# Mutating a minibinder against an RNase NYN domain protein

The target was an RNase NYN domain-containing protein from Paracoccaceae, possibly a single domain of it.

Target sequence: MLCILVALLRRRKGTRPEADRKPWILVDGSNVMHWQDSTPQLAAVQRVVDDLKARGFAPGVVFDANAGWKLSGKYLKESDFARMLALPQDQLLVVPKGTQADPWLLATARDFKARVVTNDRFRDWVADYPEISVPGFLIRGEIREGKVWLKTPDLAPDPETTKAVTA

Starting minibinder: QELRRKAPRLFFRILRKYGKRQKKKKAAKLTADTPKYVMSKVYKVMERLRKRKGDDDDDDEEEIEEELEEELEEQ

Structure prediction before any mutation:
Amino acid sequence: MLCILVALLRRRKGTRPEADRKPWILVDGSNVMHWQDSTPQLAAVQRVVDDLKARGFAPGVVFDANAGWKLSGKYLKESDFARMLALPQDQLLVVPKGTQADPWLLATARDFKARVVTNDRFRDWVADYPEISVPGFLIRGEIREGKVWLKTPDLAPDPETTKAVTA
Amino acid sequence: QELRRKAPRLFFRILRKYGKRQKKKKAAKLTADTPKYVMSKVYKVMERLRKRKGDDDDDDEEEIEEELEEELEEQ
Repeated sequence: MLCILVALLRRRKGTRPEADRKPWILVDGSNVMHWQDSTPQLAAVQRVVDDLKARGFAPGVVFDANAGWKLSGKYLKESDFARMLALPQDQLLVVPKGTQADPWLLATARDFKARVVTNDRFRDWVADYPEISVPGFLIRGEIREGKVWLKTPDLAPDPETTKAVTA
Repeated sequence: QELRRKAPRLFFRILRKYGKRQKKKKAAKLTADTPKYVMSKVYKVMERLRKRKGDDDDDDEEEIEEELEEELEEQ
């Protein structure tokens, strides 16, 4: 009985999530949540997440510590956002209070070789993160009449990255 | 470099746990450089374990997290 239960728990934990097989894209949740009607709404983030999943990405969503207060008047953690956005908790990050969220997002994007969906320009970080200035790294967008419009010339997986993964 | 692409989900989990532990300690060690520091340690541990087990073995996330706890404890 115990060995079977442990095996089931390990299988559930050790099963490779779909996100490990798809290219990641990062979402600046604290920025995107303002895209609809200039009002903080988790629905805006949900719409962007759904659009990116439909394009074949695994979205990783980053929020600053104050996002929950702006959305609902209370602190929210990764598990709360995971339930609300229908994403695995390991695809969410709430940056700890008192810490700058921008470099956490940018360092993660660099390491994952992921582009970032946001309307923030990150001007203060260009010296440390010159990739901000590379066309297509920051993917701007808007929500019009409930529909997501991403302003990118190419939001499909990079042919070079796709070739490396399949080879 | 290739190891960095294999662990985005694990990195988020480890970074979350590390951040909560540092805040609980009130150590004030969380900075703009924390993700770079944590990821470098994750890759160090992954490389070490891969050399013991060979390149064909799947990564054992629990083993990585266990050894990583030791690696980060030297803070």

Every structure and binding outcome described here came from computational prediction, and none was measured.

## 1. Candidate p.Arg4Glu, p.Pro8Arg

Per the model, p.Arg4Glu with p.Pro8Arg probably lowered affinity for the target by a wide margin. In the binder's first helix, Arg4 had formed a salt bridge with target Asp111, and Pro8 had rested against target Trp24 and Phe112. The mutant could not be placed reliably on the target. An acid facing Asp111 may have hurt, but the two mutations were not separated, and the starting design was kept.

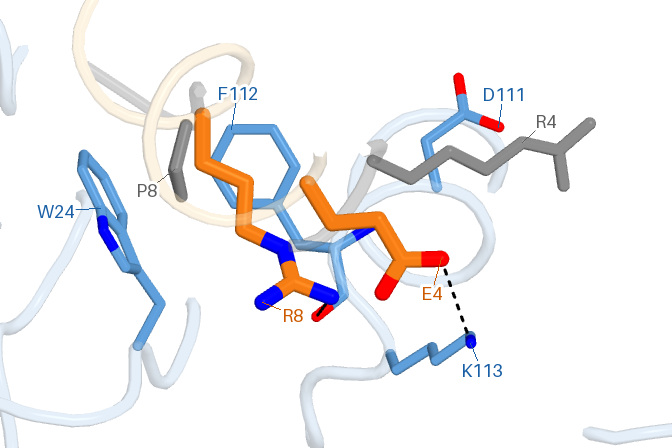
Binder mutations p.Pro8Arg and p.Arg4Glu near target Trp24, Asp111, Phe112 and Lys113, with old side chains gray, new ones orange and target residues blue. These views use one predicted model apiece and draw its polar contacts as dashes; the description keeps to bonds found in a majority of the models.

## 2. Candidate p.Arg5Glu, p.Arg9Leu, p.Arg16Leu, p.Ala32Gly

The p.Arg5Glu, p.Arg9Leu, p.Arg16Leu, p.Ala32Gly form of the binder was predicted to grip the target far less tightly. Binder Arg9 had paired with target Asp20 and Asp90, and binder Arg16 with Asp90 too. Binder Arg5 had sat beside target Lys113, and binder Ala32 against target Pro103. No dependable complex emerged, perhaps because losing the salt bridges outweighed any relief of repulsion near Lys113.

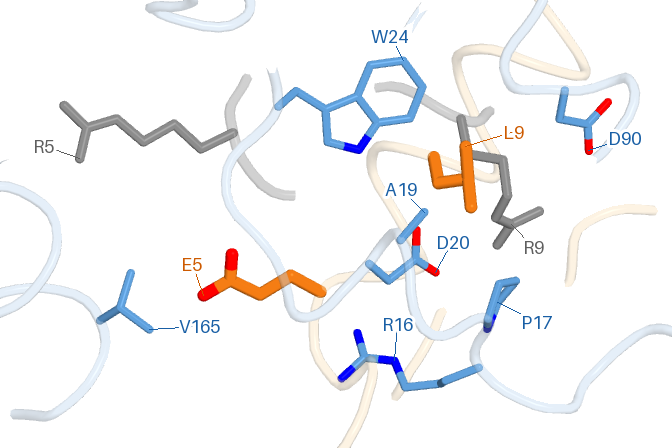
Binder p.Arg9Leu and p.Arg5Glu, overlaid on the earlier pose, near target Pro17, Asp20, Trp24 and Asp90.

## 3. Candidate p.Arg9Asn, p.Leu30Ile, p.Thr34Leu, p.Met39Gln

Introduced into the binder, p.Arg9Asn, p.Leu30Ile, p.Thr34Leu and p.Met39Gln gave a predicted affinity that was badly compromised. Asparagine lacked the charge behind binder Arg9's salt bridges. The set also altered binder Leu30 and Thr34, which had touched target Trp104, and binder Met39, which had touched target Asp111. With the binding geometry unresolved, no single mutation could be blamed.

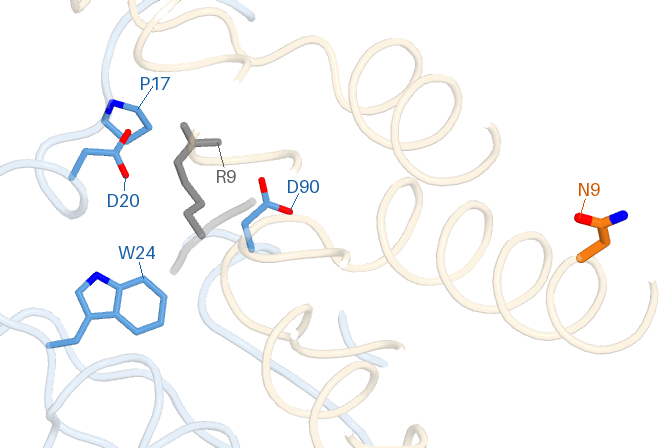
Binder p.Arg9Asn, superimposed on the earlier pose, with target Pro17, Asp20, Trp24 and Asp90.

## 4. Candidate p.Phe11Asn, p.Phe12Met

For p.Phe11Asn with p.Phe12Met, the computed binding outlook was strongly negative. Binder Phe11 had leaned on target Thr108 and Phe112, while binder Phe12 had nestled among target residues including Trp24, Leu92, Leu93 and Phe112. The model found no convincing arrangement afterward. A polar amide and a flexible thioether were presumably poor replacements for rings on this largely hydrophobic patch.

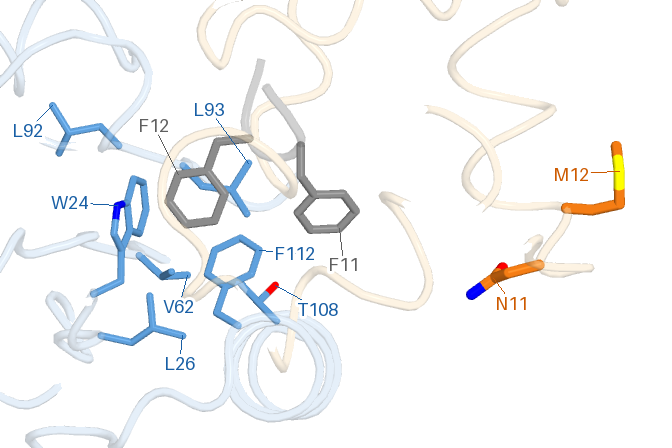
Binder p.Phe12Met and p.Phe11Asn, laid onto the earlier pose, near target Trp24, Leu93, Thr108 and Phe112.

## 5. Candidate p.Arg4Asn, p.Arg9Ser, p.Arg13Phe, p.Leu15Val

Calculations indicated that p.Arg4Asn, p.Arg9Ser, p.Arg13Phe and p.Leu15Val together heavily disfavored complex formation. Each replaced arginine had paired with a target aspartate, binder Arg13 with target Asp90. Binder Leu15 had reached target Leu93 and Trp104, which the shorter valine might have missed. The mutant's placement was too uncertain to tell lost charge from lost packing.

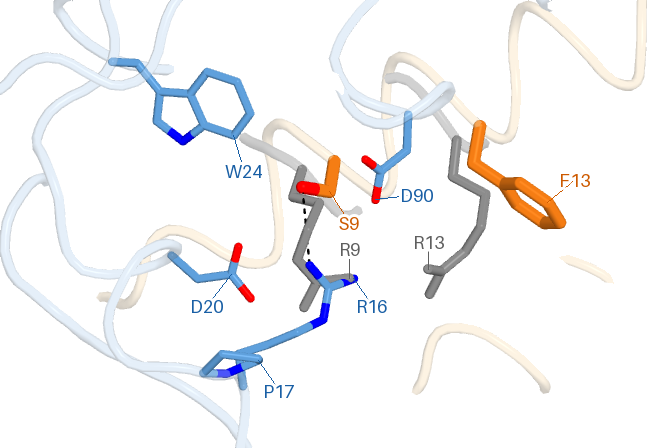
Binder p.Arg9Ser and p.Arg13Phe beside target Asp20, Trp24 and Asp90.

## 6. Candidate p.Arg9Ala, p.Phe12Leu

On this target, p.Arg9Ala with p.Phe12Leu was modelled as a probable severe impairment. The pair removed both the charge facing target Asp20 and Asp90 and the ring lying against target Trp24 and Leu93. No trustworthy bound structure resulted, and either loss could have been responsible.

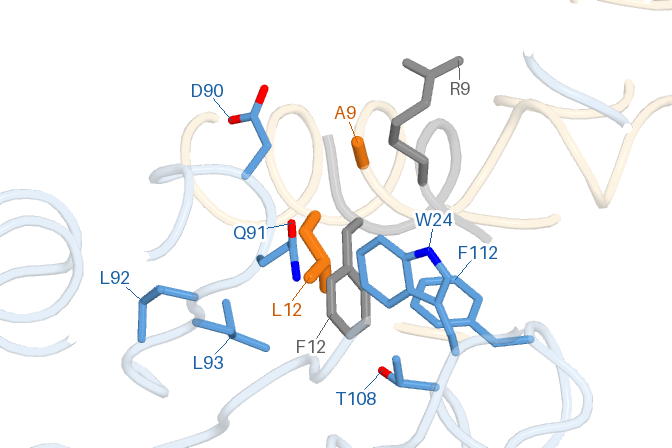
Binder p.Phe12Leu and p.Arg9Ala with target Trp24, Asp90, Leu93 and Phe112.

## 7. Candidate p.Pro8Arg

Per the model, p.Pro8Arg alone probably lowered affinity. Binder Arg8 kept proline's contacts with target Trp24 and Phe112 and added a hydrogen bond to the backbone of target Asp111. Binder Met39 also reached target Phe112. However, binder Arg5 lost touch with target Lys113, and binder Arg9 with target Pro17, so accommodating the larger side chain may have cost its neighbors more than the new bond returned.

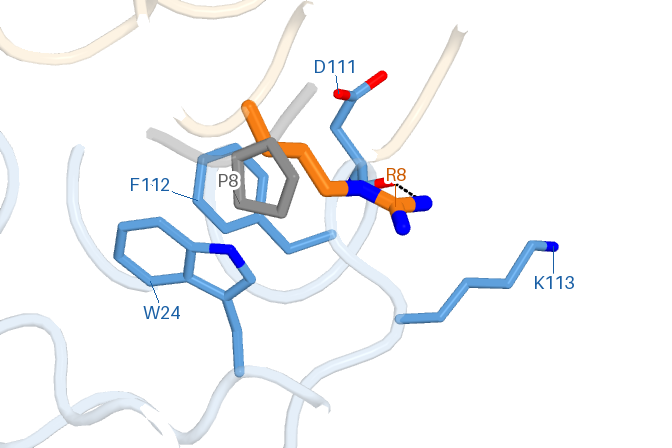
Binder p.Pro8Arg among target Trp24, Asp111, Phe112 and Lys113.

## 8. Candidate p.Pro8Ala, p.Gln75Glu

The p.Pro8Ala, p.Gln75Glu form was expected to hold the target much more loosely. Binder Gln75, at the C-terminus, had made no lasting contact, so suspicion fell on position 8, where alanine offered less surface to target Trp24 and Phe112. That remained an inference, since the mutations came together and gave no reliable complex.

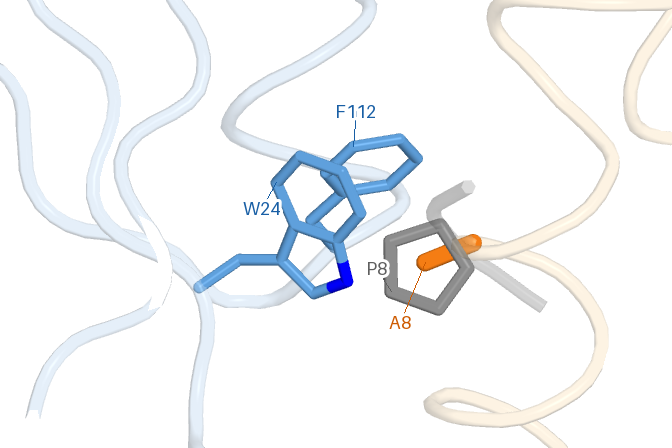
Binder p.Pro8Ala next to target Trp24 and Phe112.

## 9. Candidate p.Ala32Arg, p.Tyr43Phe

Introducing p.Ala32Arg and p.Tyr43Phe left the computed affinity greatly compromised. Binder Ala32, in a loop, had fitted against target Pro103, where arginine may have been too bulky. Phenylalanine lacked the hydroxyl of binder Tyr43, which had hydrogen-bonded to target Asp111. The model could not settle the mutant's position, and the starting sequence remained the best design so far.

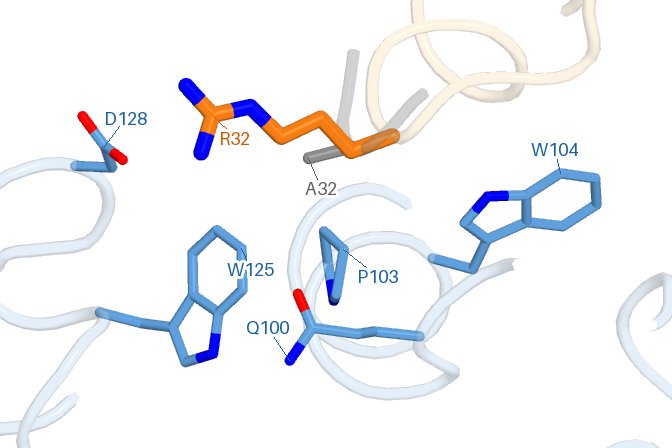
Binder p.Ala32Arg near target Gln100, Pro103 and Trp104.

## 10. Candidate p.Gly19Ile

The predicted binding outlook for p.Gly19Ile was positive. Binder Gly19, in the first helix, had only grazed target Pro96, whereas isoleucine lay against both Pro96 and target Trp104. It likely filled a hydrophobic gap, and replacing glycine may also have steadied the helix. Binder Phe11 lost its contact with target Thr108, and binder Lys36 approached the similarly charged target Arg110, but this became the best design so far.

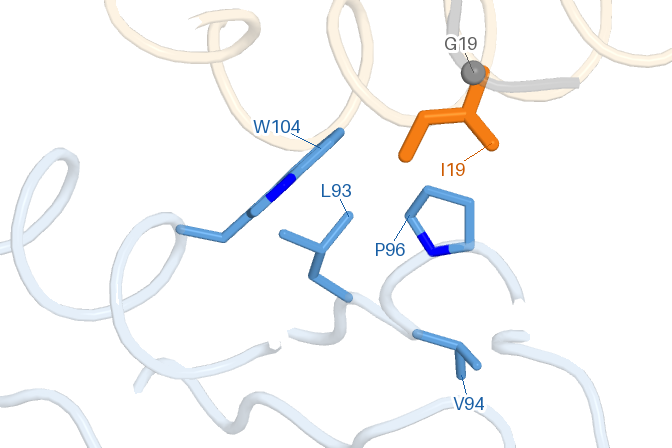
Binder p.Gly19Ile with target Leu93, Val94, Pro96 and Trp104.

## 11. Candidate p.Pro8Arg

Calculations indicated that p.Pro8Arg, now added to the Ile19 binder, disfavored complex formation. Binder Arg8 still touched target Trp24 and Phe112 and hydrogen-bonded to the latter's backbone. Binder Phe11 regained target Thr108, and binder Arg16 bonded to the backbone of target Leu92. Yet binder Arg9 lost its packing against target Trp24 and Asp90, along with its salt bridge to Asp90. Disturbing a neighbor again seemed a plausible cost, and the mutation was dropped.

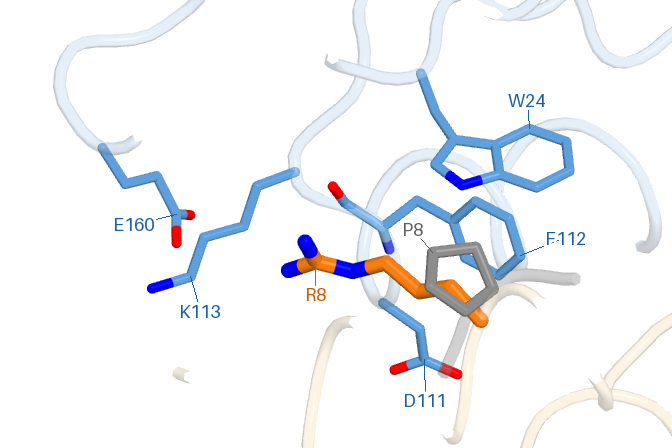
Binder p.Pro8Arg alongside target Trp24, Asp111, Phe112, Lys113 and Glu160.

## 12. Candidate p.Leu3Ile, p.Arg4Glu, p.Pro8Arg, p.Tyr43Phe

Together, p.Leu3Ile, p.Arg4Glu, p.Pro8Arg and p.Tyr43Phe were modelled as a probable improvement on the target, and all were carried forward. Binder Arg8 lay against target Trp24 and Phe112, bonded to the backbone of target Asp111 and sat near the positive target Lys113. Binder Arg4 had touched Asp111, while Glu4 just brushed Lys113. Binder positions 3 and 43 made no persistent contact before or after, since Tyr43 had already lost its hydrogen bond.

Glu4 may have offset the extra positive charge of Arg8, but the same pair had fared very poorly in candidate 1. Its effect apparently depended on binder Ile19, Ile3 or Phe43, in a way the contacts did not explain.

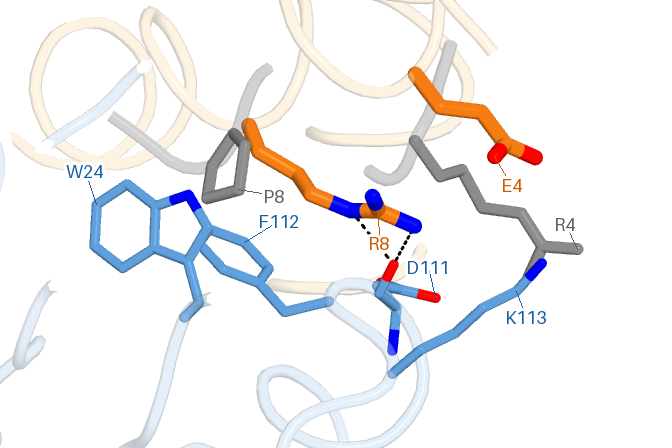
Binder p.Pro8Arg and p.Arg4Glu with target Trp24, Asp111, Phe112 and Lys113.

## 13. Candidate p.Arg5His

Per the model, p.Arg5His probably reduced affinity, and it was not kept. Histidine preserved binder Arg5's hydrogen bond to the backbone of target Asp20 but rested on target Arg21 instead of Asp20. Binder Arg8's backbone partner also switched from target Asp111 to Phe112. A long, positive side chain may have suited the acidic Asp20 better than a shorter, mostly neutral ring.

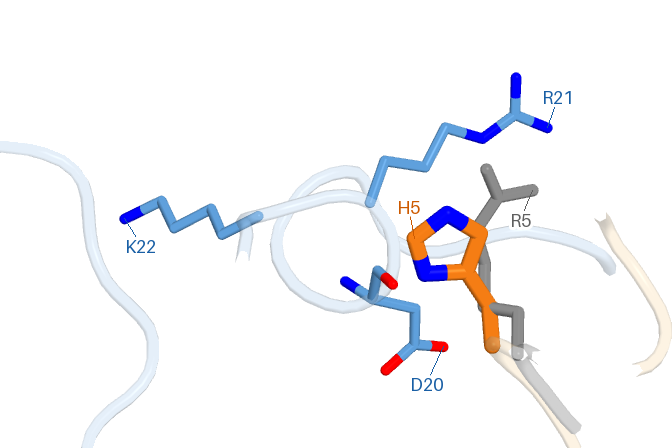
Binder p.Arg5His beside target Asp20, Arg21 and Lys22.

## 14. Candidate p.Arg8Asn, p.Arg13Gln, p.Leu15Ala, p.Met39Leu

The p.Arg8Asn, p.Arg13Gln, p.Leu15Ala, p.Met39Leu form was predicted to grip far more weakly. Glutamine could not reproduce binder Arg13's salt bridge with target Asp90, and alanine removed most of the side chain covering target Leu93 and Trp104. Binder Arg8 and Met39 had both touched target Phe112. Without a credible bound structure, the damage could not be apportioned.

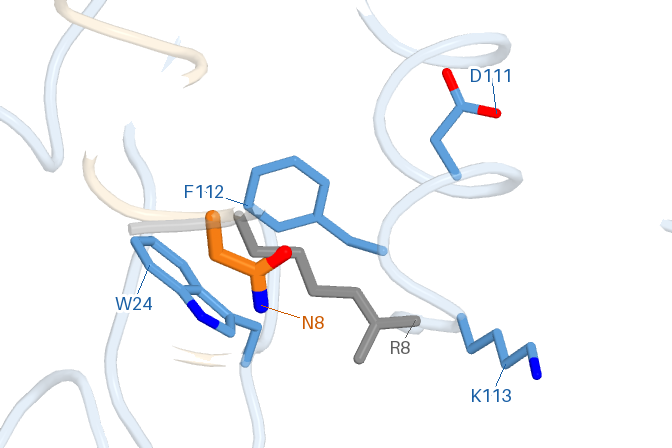
Binder p.Arg8Asn, overlaid on the earlier pose, near target Trp24, Asp111, Phe112 and Lys113.

## 15. Candidate p.Gln1Asp, p.Phe11His

Introduced together, p.Gln1Asp and p.Phe11His gave a modelled affinity that was sharply reduced. Binder position 1 had no stable contact either way. Binder His11 kept target Phe112 but lost target Thr108, and binder Phe12 lost Phe112. Binder Arg8's hydrogen bond moved from the backbone of target Asp111 to that of Phe112. The smaller, more polar ring at position 11 seemed the likelier culprit, and the candidate was discarded.

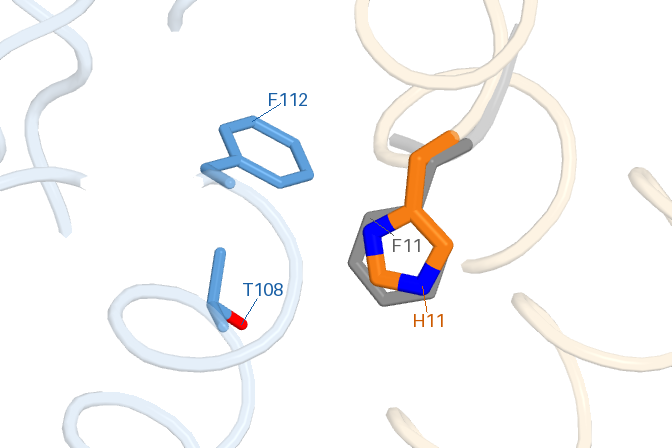
Binder p.Phe11His with target Thr108 and Phe112.

## 16. Candidate p.Gln1Asp, p.Met46Leu

For p.Gln1Asp with p.Met46Leu, the computed binding outlook was favorable, and both were kept. Neither binder position touched the target consistently, before or after, so the contacts left the gain unexplained. Binder Arg8 and Phe12 changed contacts just as in candidate 15. Those shared changes and the shared p.Gln1Asp pointed further toward p.Phe11His as that candidate's problem, although it was never tested alone.

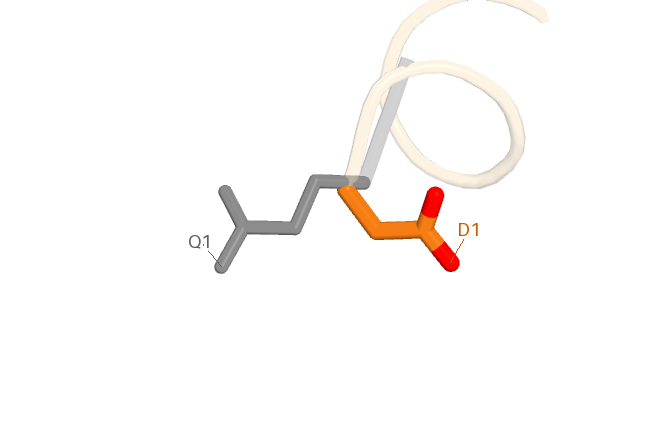
Binder p.Gln1Asp, with no target residue near enough to be drawn.

## The resulting design

Candidate 16 was the best overall, with a confidently modelled interface and far better predicted binding than the start. It carried p.Gln1Asp, p.Leu3Ile, p.Arg4Glu, p.Pro8Arg, p.Gly19Ile, p.Tyr43Phe and p.Met46Leu.

Final sequence: DEIERKARRLFFRILRKYIKRQKKKKAAKLTADTPKYVMSKVFKVLERLRKRKGDDDDDDEEEIEEELEEELEEQ

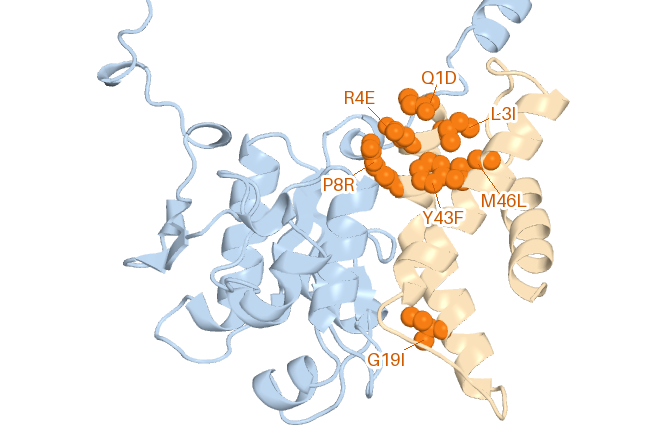
The whole final complex, with the target pale blue, the binder pale orange and side chains that differ from the start as orange spheres.

## What the predictions favored

The predictions favored a hydrophobic stripe along the binder's first helix: Phe11 and Phe12 on the patch around target Trp24, Thr108 and Phe112, then binder Leu15 and Ile19 across target Leu93, Pro96 and Trp104. Only p.Gly19Ile improved predicted binding as a single mutation. Binder Leu30, Thr31, Ala32, Thr34 and Pro35 extended the coverage around target Pro96, Pro103 and Trp104, while binder Met39 lay against target Asp111 and Phe112.

Beside that stripe, the models favored arginines at binder positions 9, 13 and 16, facing target Asp20, Glu78 and Asp90, and arginine over histidine at position 5. Binder Glu4 ended up paired with target Lys113, but it and binder Arg8 were accepted only in combination with other mutations.

The changes to avoid, by these predictions, were neutralizing the arginines facing the target's acidic patch and making the hydrophobic stripe smaller or more polar. Those changes always came in groups, so the evidence was firmer for each region than for any one residue in it.